# Minibinder mutations against an OmpR/PhoB-type domain protein

The target is an OmpR/PhoB-type domain-containing protein from *Eubacterium limosum*, possibly represented here by a single domain.

Target sequence: MFCFGPLRIFYAQKPLVLQSKKAEELLVYLVCRGGSLLSKKSVAETIWPGRSESQAMCNLYKTLEWFKNLRQKDIDIPIISKRGTIGLDSRQIYSDLWEFDTHYYNRSQLQNCQRAVELYTGSVLSGAPYDWIAAYEAYYELSCAEMLELLSQQLEKDKTGQFNFYQRKLKILTET

The site is largely helical, combining a nonpolar patch (Ala134, Ala135, Tyr136, Ala138, Tyr139, Leu142) with acidic residues (Asp131, Glu137, Glu141, Glu149) and the chain's end (Leu173 to Thr176). The binder has 75 residues and meets it through helices 1 and 2.

Starting binder: LKERVKRLGKEFEDLAEMLSKLASSPLALKFFERRMKREIRRSPLSPEEKKEAEKIRKKQAKEFEKKIKEIRKKQ

The predicted pose of the binder on its target:
Amino acid sequence: MFCFGPLRIFYAQKPLVLQSKKAEELLVYLVCRGGSLLSKKSVAETIWPGRSESQAMCNLYKTLEWFKNLRQKDIDIPIISKRGTIGLDSRQIYSDLWEFDTHYYNRSQLQNCQRAVELYTGSVLSGAPYDWIAAYEAYYELSCAEMLELLSQQLEKDKTGQFNFYQRKLKILTET
Amino acid sequence: LKERVKRLGKEFEDLAEMLSKLASSPLALKFFERRMKREIRRSPLSPEEKKEAEKIRKKQAKEFEKKIKEIRKKQ
């Protein structure tokens, strides 16, 4: 699942377009949360804001049923649904967000900064109408800017094309 | 509706929590303020609702600045 820039999902190395917009939003949200087990009530409130708790939970279970029916078409999205909690089996999923997170964790080595910056091809889920997305857009924008600063500081004295490239990307993130 | 402003306030709280994870960055406060202003601009708010949202934004920015200073002291 590729979340930098517009959303792109691949299943068995082929593009997958989920016909349910809310199913797509749920899956993306669980990826943004790192696949961790979350309260179903919290997830439902996030995906269906402004609804009653019972209506939001009903919508969540309908969406989970939609994923169950997708399995009958040999598409098995690894959602973990337990009593009161929901998450992803992250062992079965790749996301550029999670790769970026790993590089950020190891940013003391500039190689990780370089790889993370290469992943950041655009704003997280560019164009997505999700009510919850602003925090994640900001987080990845700032963490990318921090790594661009680290790269720039290490290459400043050389003023190479690589230094100028990182400086241009940093200006875009800090001035927009 | 006050519901839009309340939702925006919750969004700002979520932003603060998320960006506090990056408190070591010298850009954290600037990015937080910039993003809140952007969200106010993007929201279909009345002039009265925008005034209330600006009050919330300023309060959140002050609280965030205190929070990141405290986090930095522990490091």
């Amino acid at each position: 699942m590729f979340c930098f820039g517009p959303l792109r999902i691949f299943y068995a190395q082929k593009p997958l377009v989920l016909q349910s917009k809310k199913a797509e939003e749920l899956l993306v949200y669980l990826v943004c949360r790192g696949g961790s087990l979350l309260s179903k009530k919290s997830v439902a409130e996030t995906i269906w804001p402004g609804r009653s708790e019972s209506q939001a939970m009903c919508n969540l279970y309908k969406t989970l049923e939609w994923f169950k029916n997708l399995r009958q078409k040999d598409i098995d999205i690894p959602i973990i649904s337990k009593r009161g909690t929901i998450g992803l089996d992250s062992r079965q999923i790749y996301s550029d967000l999670w790769e970026f997170d790993t590089h950020y964790y190891n940013r003391s080595q500039l190689q990780n900064c370089q790889r993370a910056v290469e992943l950041y091809t655009g704003s997280v889920l560019s164009g997505a109408p999700y009510d919850w997305i602003a925090a994640y857009e900001a987080y990845y924008e700032l963490s990318c800017a921090e790594m661009l600063e680290l790269l720039s500081q290490q290459l400043e004295k050389d003023k190479t094309g690589q230094f100028n490239f990182y400086q241009r990307k940093l200006k875009i993130l800090t001035e927009t | 509706l006050k519901e839009r402003v309340k939702r925006l306030g919750k969004e700002f709280e979520d932003l603060a929590e998320m960006l506090s994870k990056l408190a070591s960055s010298p850009l954290a406060l600037k990015f937080f303020e910039r993003r809140m202003k952007r969200e106010i601009r993007r929201s279909p708010l009345s002039p009265e609702e925008k005034k209330e949202a600006e009050k919330i934004r300023k309060k959140q920015a002050k609280e965030f600045e205190k929070k990141i200073k405290e986090i930095r002291k522990k490091q």

All structures and binding effects are computed rather than measured. Each variant is built on and compared with the reference, the best design up to that point.

## Variant 1: M18F

Binder Met18, in helix 1, packs against target Ala135, Tyr136 and Tyr139. Under M18F, predicted affinity drops sharply. Phe18 keeps the first two partners but loses Tyr139, suggesting that a rigid ring cannot follow this surface as flexible methionine does.

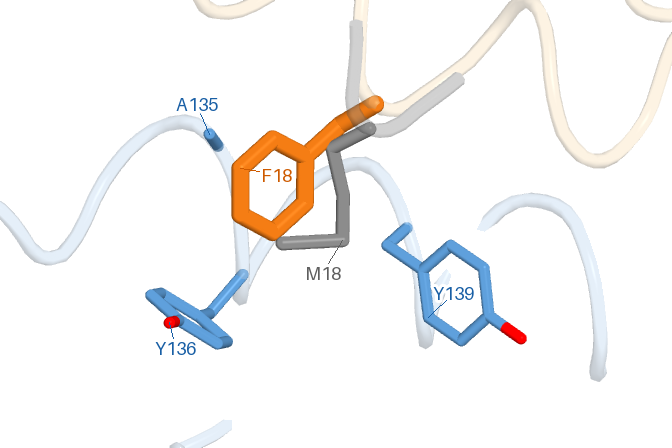
M18F beside target Ala135, Tyr136 and Tyr139, with the old side chain gray, the new one orange and target residues blue. Dashes in these pictures mark polar contacts in a single prediction; the description keeps to bonds found in a majority of the models.

## Variant 2: E63A

Binder Glu63, in helix 3, has no stable target contact. Once E63A is in the sequence, affinity is expected to stay about the same. Ala63 is also off the interface. Binder Lys21 loses its packing on target Tyr139, at no apparent cost.

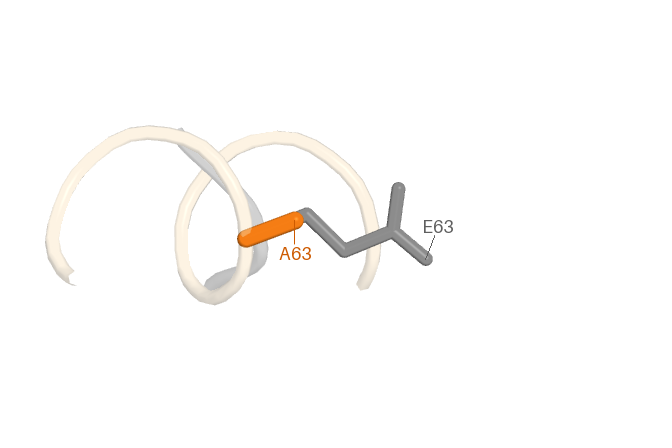
E63A, with no target residue close enough to draw.

## Variant 3: S46T

Binder Ser46 lies in a loop and does not engage the target. S46T is likely neutral for binding. Thr46 makes no lasting contact either, so its extra methyl group presumably has nothing to act on.

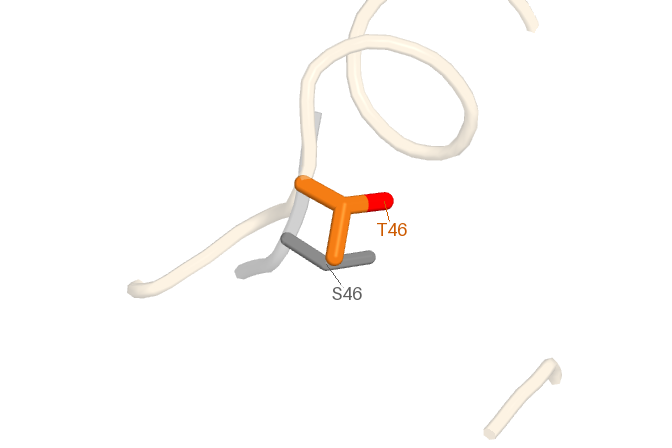
S46T, with no target residue within drawing range.

## Variant 4: L15I

Binder Leu15, in helix 1, rests on target Ala135. Against the reference, L15I is computed to bind better. Ile15 covers both Ala134 and Ala135, probably because branching nearer the backbone suits this shallow surface. Binder Leu27 also gains target Ala145, and binder Arg35 and Arg38 form salt bridges with Glu141, while Lys21 loses Tyr139. The benefit may therefore extend beyond local packing. This variant becomes the reference.

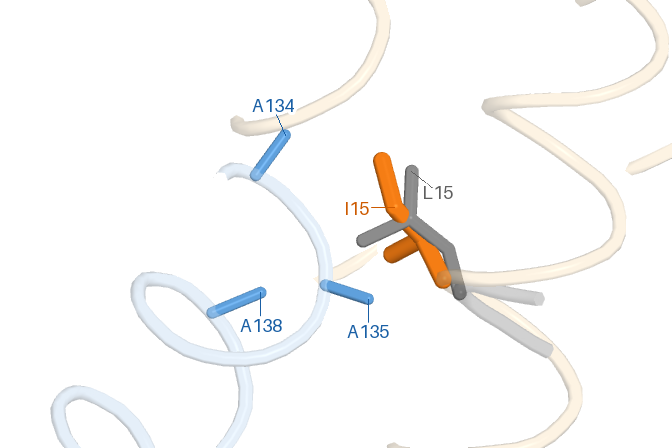
L15I beside target Ala134, Ala135 and Ala138.

## Variant 5: E63A

Binder Glu63 remains off the interface in the Ile15 background. For E63A, the model expects binding to hold. Ala63 touches no target residue steadily. Binder Arg34 loses its salt bridge to target Glu141 and packs on Glu175, a distant change that local contacts do not explain.

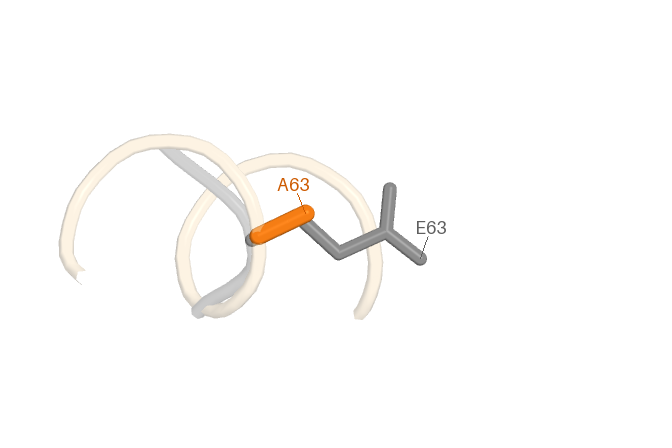
E63A, with no target residue near enough to show.

## Variant 6: E11M

Binder Glu11, in helix 1, lies against target Ala134. With E11M, the binder is likely on par with the reference. Met11 keeps Ala134 and adds Asp131. Removing a negative charge near an aspartate seems reasonable chemically, but brings no clear gain here.

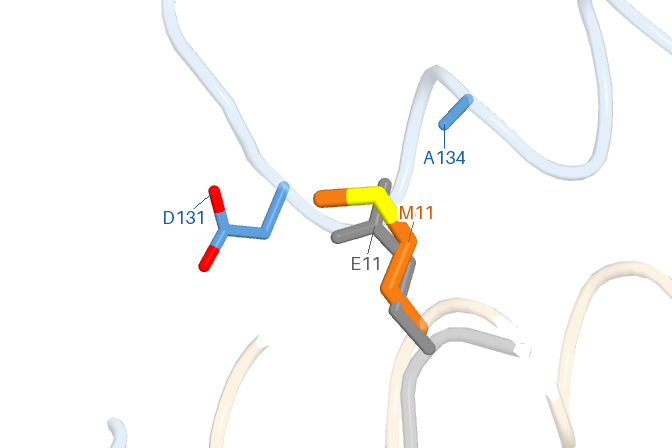
E11M beside target Asp131 and Ala134.

## Variant 7: I15Y, L27Y, F31L, R34Q

Binder Ile15 covers target Ala134 and Ala135. In helix 2, Leu27 touches Ala145, and Phe31 packs against Glu141, Leu142, Ala145 and Thr174. Binder Arg34 pairs with Glu141 and hydrogen-bonds to the backbone of Leu173, Thr174 and Thr176.

Under I15Y, L27Y, F31L and R34Q, predicted affinity falls steeply. The model cannot place this binder reliably, so its contacts are unknown. Bulky tyrosines facing alanines, a smaller residue at 31 and the lost charge are all plausible causes, but none is isolated.

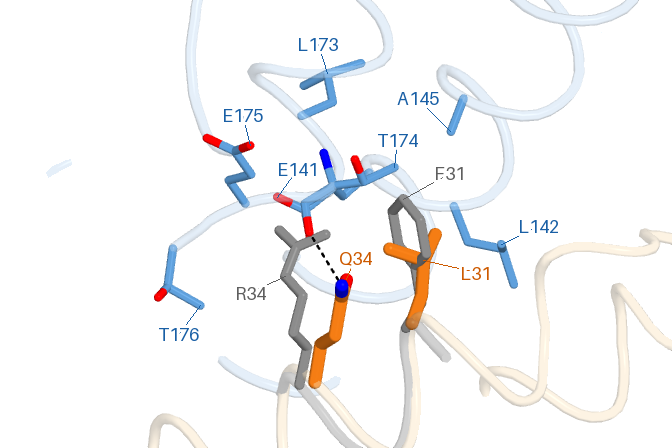
R34Q and F31L near target Glu141, Leu142, Ala145 and Leu173 to Thr176.

## Variant 8: S24K, F31H, R38L, R42L

Binder Ser24, in a loop, grazes target Arg107, while Phe31 sits on Glu141, Leu142, Ala145 and Thr174. Further along helix 2, Arg38 pairs with Glu141 and bonds to the Thr176 backbone, and Arg42 pairs with Glu137.

Once S24K, F31H, R38L and R42L are in the sequence, expected affinity is much lower. His31 hydrogen-bonds to Glu141 and the Ala138 backbone but loses Ala145 and Thr174. Lys24, Leu38 and Leu42 make no lasting contacts. Reduced packing and lost salt bridges probably contribute, in unknown shares.

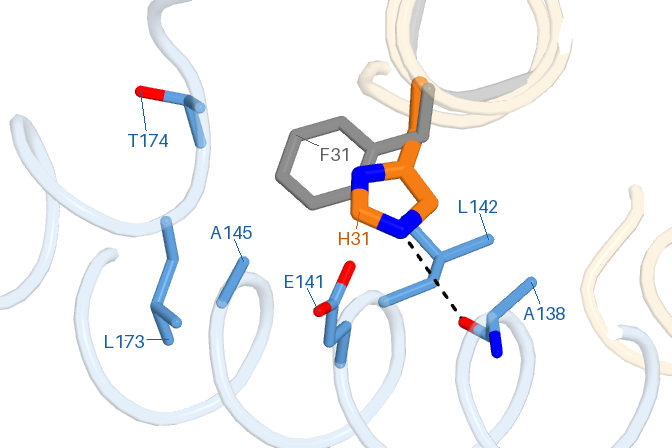
F31H among target Ala138, Glu141, Leu142, Ala145, Leu173 and Thr174.

## Variant 9: F32Y

Binder Phe32, in helix 2, has no persistent target partner. F32Y is likely neutral relative to the reference. Tyr32 finds no partner either, and although neighboring Phe31 now reaches target Leu173, this appears to add little.

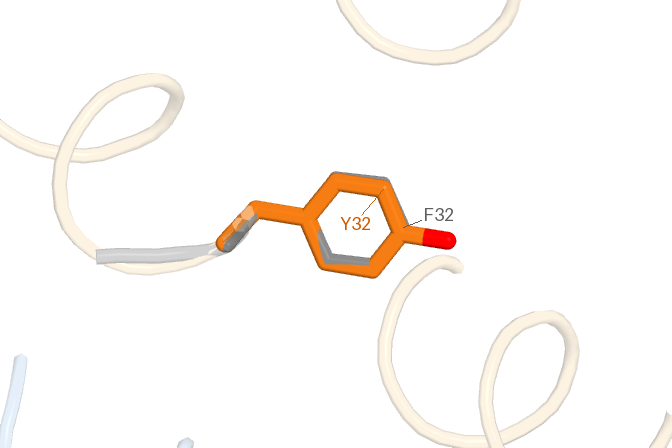
F32Y, with no target residue close enough to draw.

## Variant 10: K30N

Binder Lys30, in helix 2, only brushes target Thr174. Against the reference, K30N is computed to be roughly equivalent. The shorter Asn30 loses that contact, and binder Arg34 again loses its bridge to Glu141. Binder Arg35 and Arg38 may cover that charge sufficiently.

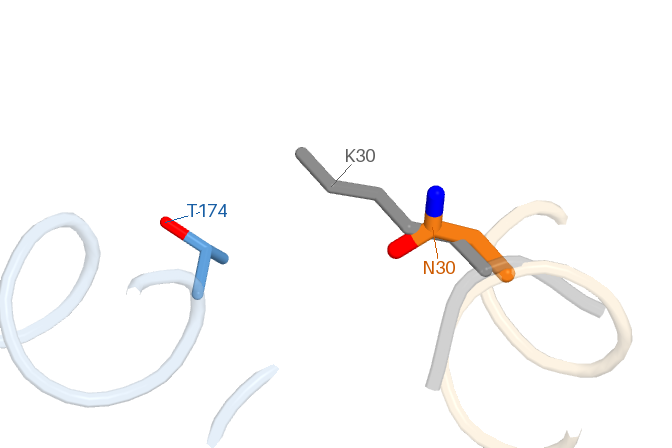
K30N near target Thr174.

## Variant 11: R42Q

Binder Arg42 forms a salt bridge with target Glu137. For R42Q, the model expects little change in binding. Gln42 has no stable contact, so the bridge seems dispensable, perhaps because binder Arg35 also pairs with Glu137. Losing it is thus unlikely to explain variant 8 alone.

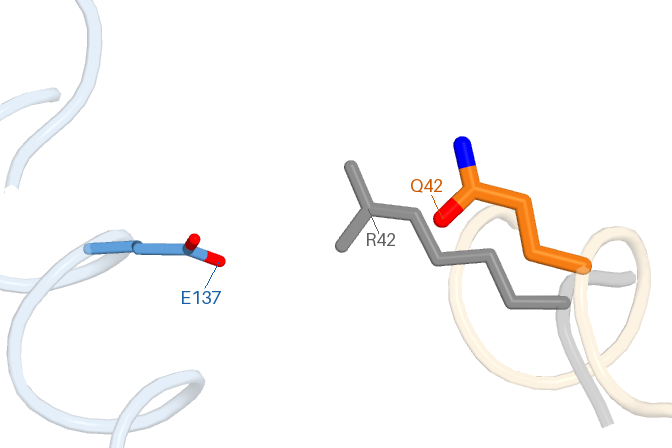
R42Q near target Glu137.

## Variant 12: L1S, E11M, R34K, R35Q

Binder Leu1 is a terminal residue off the interface, and Glu11 touches target Ala134. Binder Arg34 engages Glu141 and the target's terminal backbone, while Arg35 packs on Glu137 and Ala138 and bridges Glu137 and Glu141.

With L1S, E11M, R34K and R35Q, the binder likely improves on the reference. Ser1 stays off the interface, and Met11 touches Asp131. Lys34 retains the Glu141 bridge, the Leu173 backbone bond and packing on Thr174 and Thr176. Gln35 keeps its packing and hydrogen-bonds to Glu137. Binder Arg38 gains packing and a salt bridge with Glu137, and Phe31 reaches Leu173, while Leu27 loses Ala145.

Thinning the arginine cluster may let the remaining charges pair more comfortably. E11M alone makes little predicted difference, and no single mutation can be credited. All four are carried into the new reference.

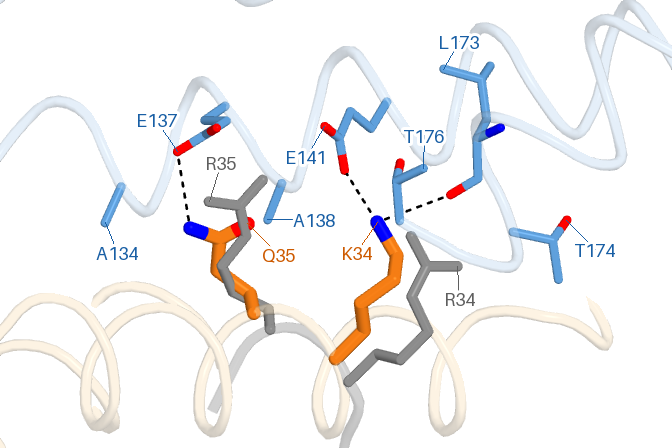
R34K and R35Q near target Glu137, Ala138, Glu141, Leu173, Thr174 and Thr176.

## Variant 13: L22I, S25G, L27N, Q35M

Binder Leu22, in helix 1, packs against target Tyr104, Tyr139, Leu142 and Ser143. Loop residue Ser25 grazes Leu142 and Glu146, and Leu27 lightly touches Leu142, Ala145 and Glu149. Binder Gln35 bonds to Glu137 and rests on Ala138.

Under L22I, S25G, L27N and Q35M, predicted affinity moves downward. Ile22 keeps the same partners, Gly25 loses contact, and Asn27 hydrogen-bonds to Glu149. Met35 packs on Ala138 and Glu141 but gives up Glu137. Binder Leu19 also loses Tyr139, and Arg38 its packing on Glu137. The lost hydrogen bond, looser packing or a more flexible loop could each contribute.

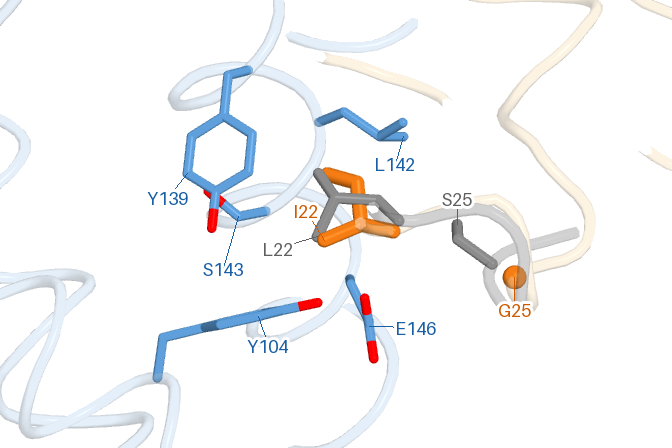
L22I and S25G near target Tyr104, Tyr139, Leu142, Ser143 and Glu146.

## Variant 14: S25N

Binder Ser25 makes marginal contact with target Leu142 and Glu146. Once S25N is in the sequence, expected affinity is essentially unchanged. Asn25 packs on Leu142, but a small polar residue at this edge probably buries little extra surface.

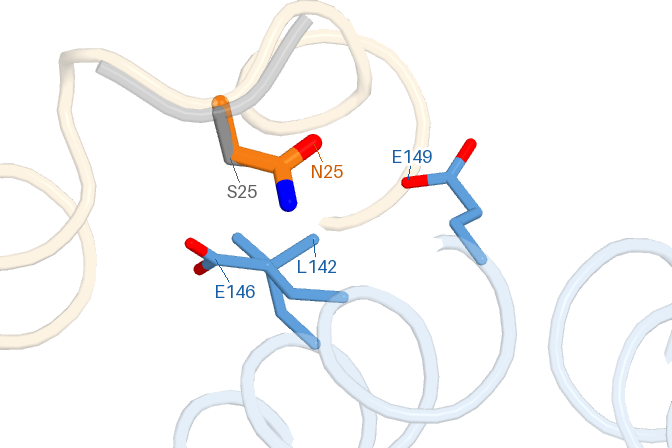
S25N near target Leu142, Glu146 and Glu149.

## Variant 15: M11R

Binder Met11 lies against target Asp131. M11R is likely neutral for binding. Arg11 forms a salt bridge and a backbone hydrogen bond with Asp131 and touches Ala134, while binder Gln35 loses its packing on Glu137. Solvent exposure may limit the new bonds' value, consistent with glutamate, methionine and arginine all being tolerated here.

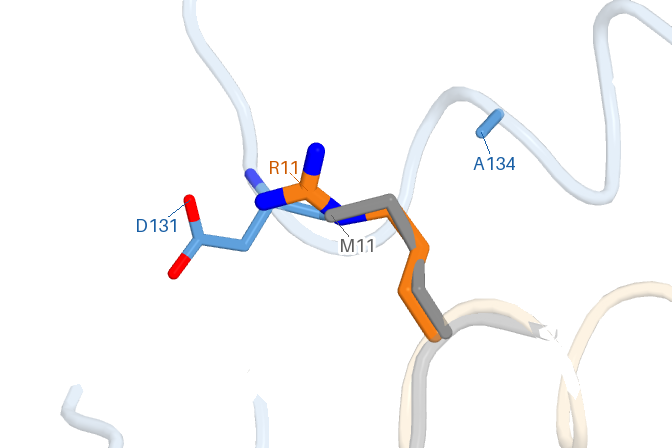
M11R beside target Asp131 and Ala134.

## Variant 16: K30L

Binder Lys30 packs on target Thr174 in this reference. Against it, K30L is computed to bind about equally. Leu30 only skims Thr174. Together with K30N, this suggests that the position contributes little.

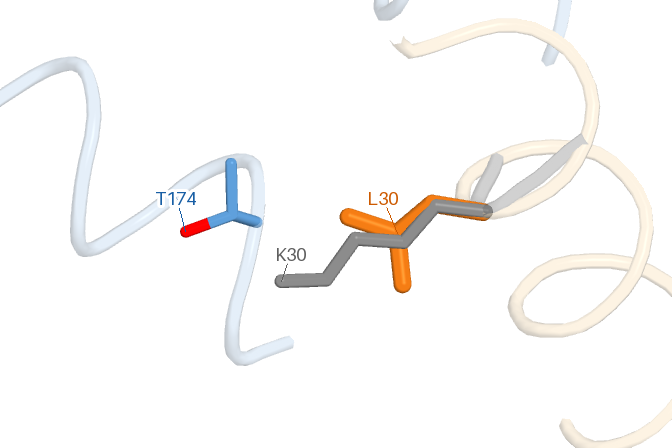
K30L near target Thr174.

## Final design

The best design overall is variant 12, which carries L1S, E11M, L15I, R34K and R35Q. It is predicted to bind far better than the starting design, with a confidently modelled interface.

Final binder: SKERVKRLGKMFEDIAEMLSKLASSPLALKFFEKQMKREIRRSPLSPEEKKEAEKIRKKQAKEFEKKIKEIRKKQ

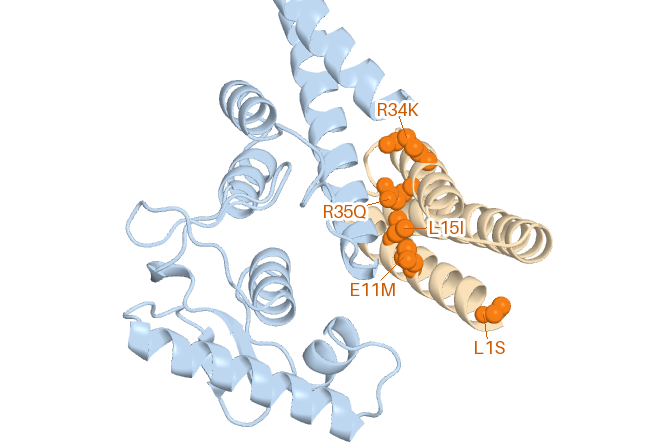
The final complex, with the target pale blue, the binder pale orange and side chains that differ from the start as orange spheres.

## What the target favors

The predictions favor aliphatic side chains along binder helix 1: isoleucine at 15 over target Ala134 and Ala135, and flexible methionine at 18 reaching Tyr139. Binder Leu19 and Leu22 extend this strip across Tyr139 and Leu142, and Phe31 links it to the target's terminus, although none of these three is tested alone.

Helix 2 appears to need positive and hydrogen-bonding groups facing target Glu137, Glu141 and the terminal backbone, supplied by binder Lys34, Gln35 and Arg38. More salt bridges are not automatically better, as positions 11 and 42 show. Binder positions 25, 30, 32, 46 and 63 also tolerate the single mutations tried.

The predictions disfavor phenylalanine at 18 and the combinations that replace Phe31 while removing the charge at 34 or 38. They also argue against changing positions 22, 25, 27 and 35 together as in variant 13.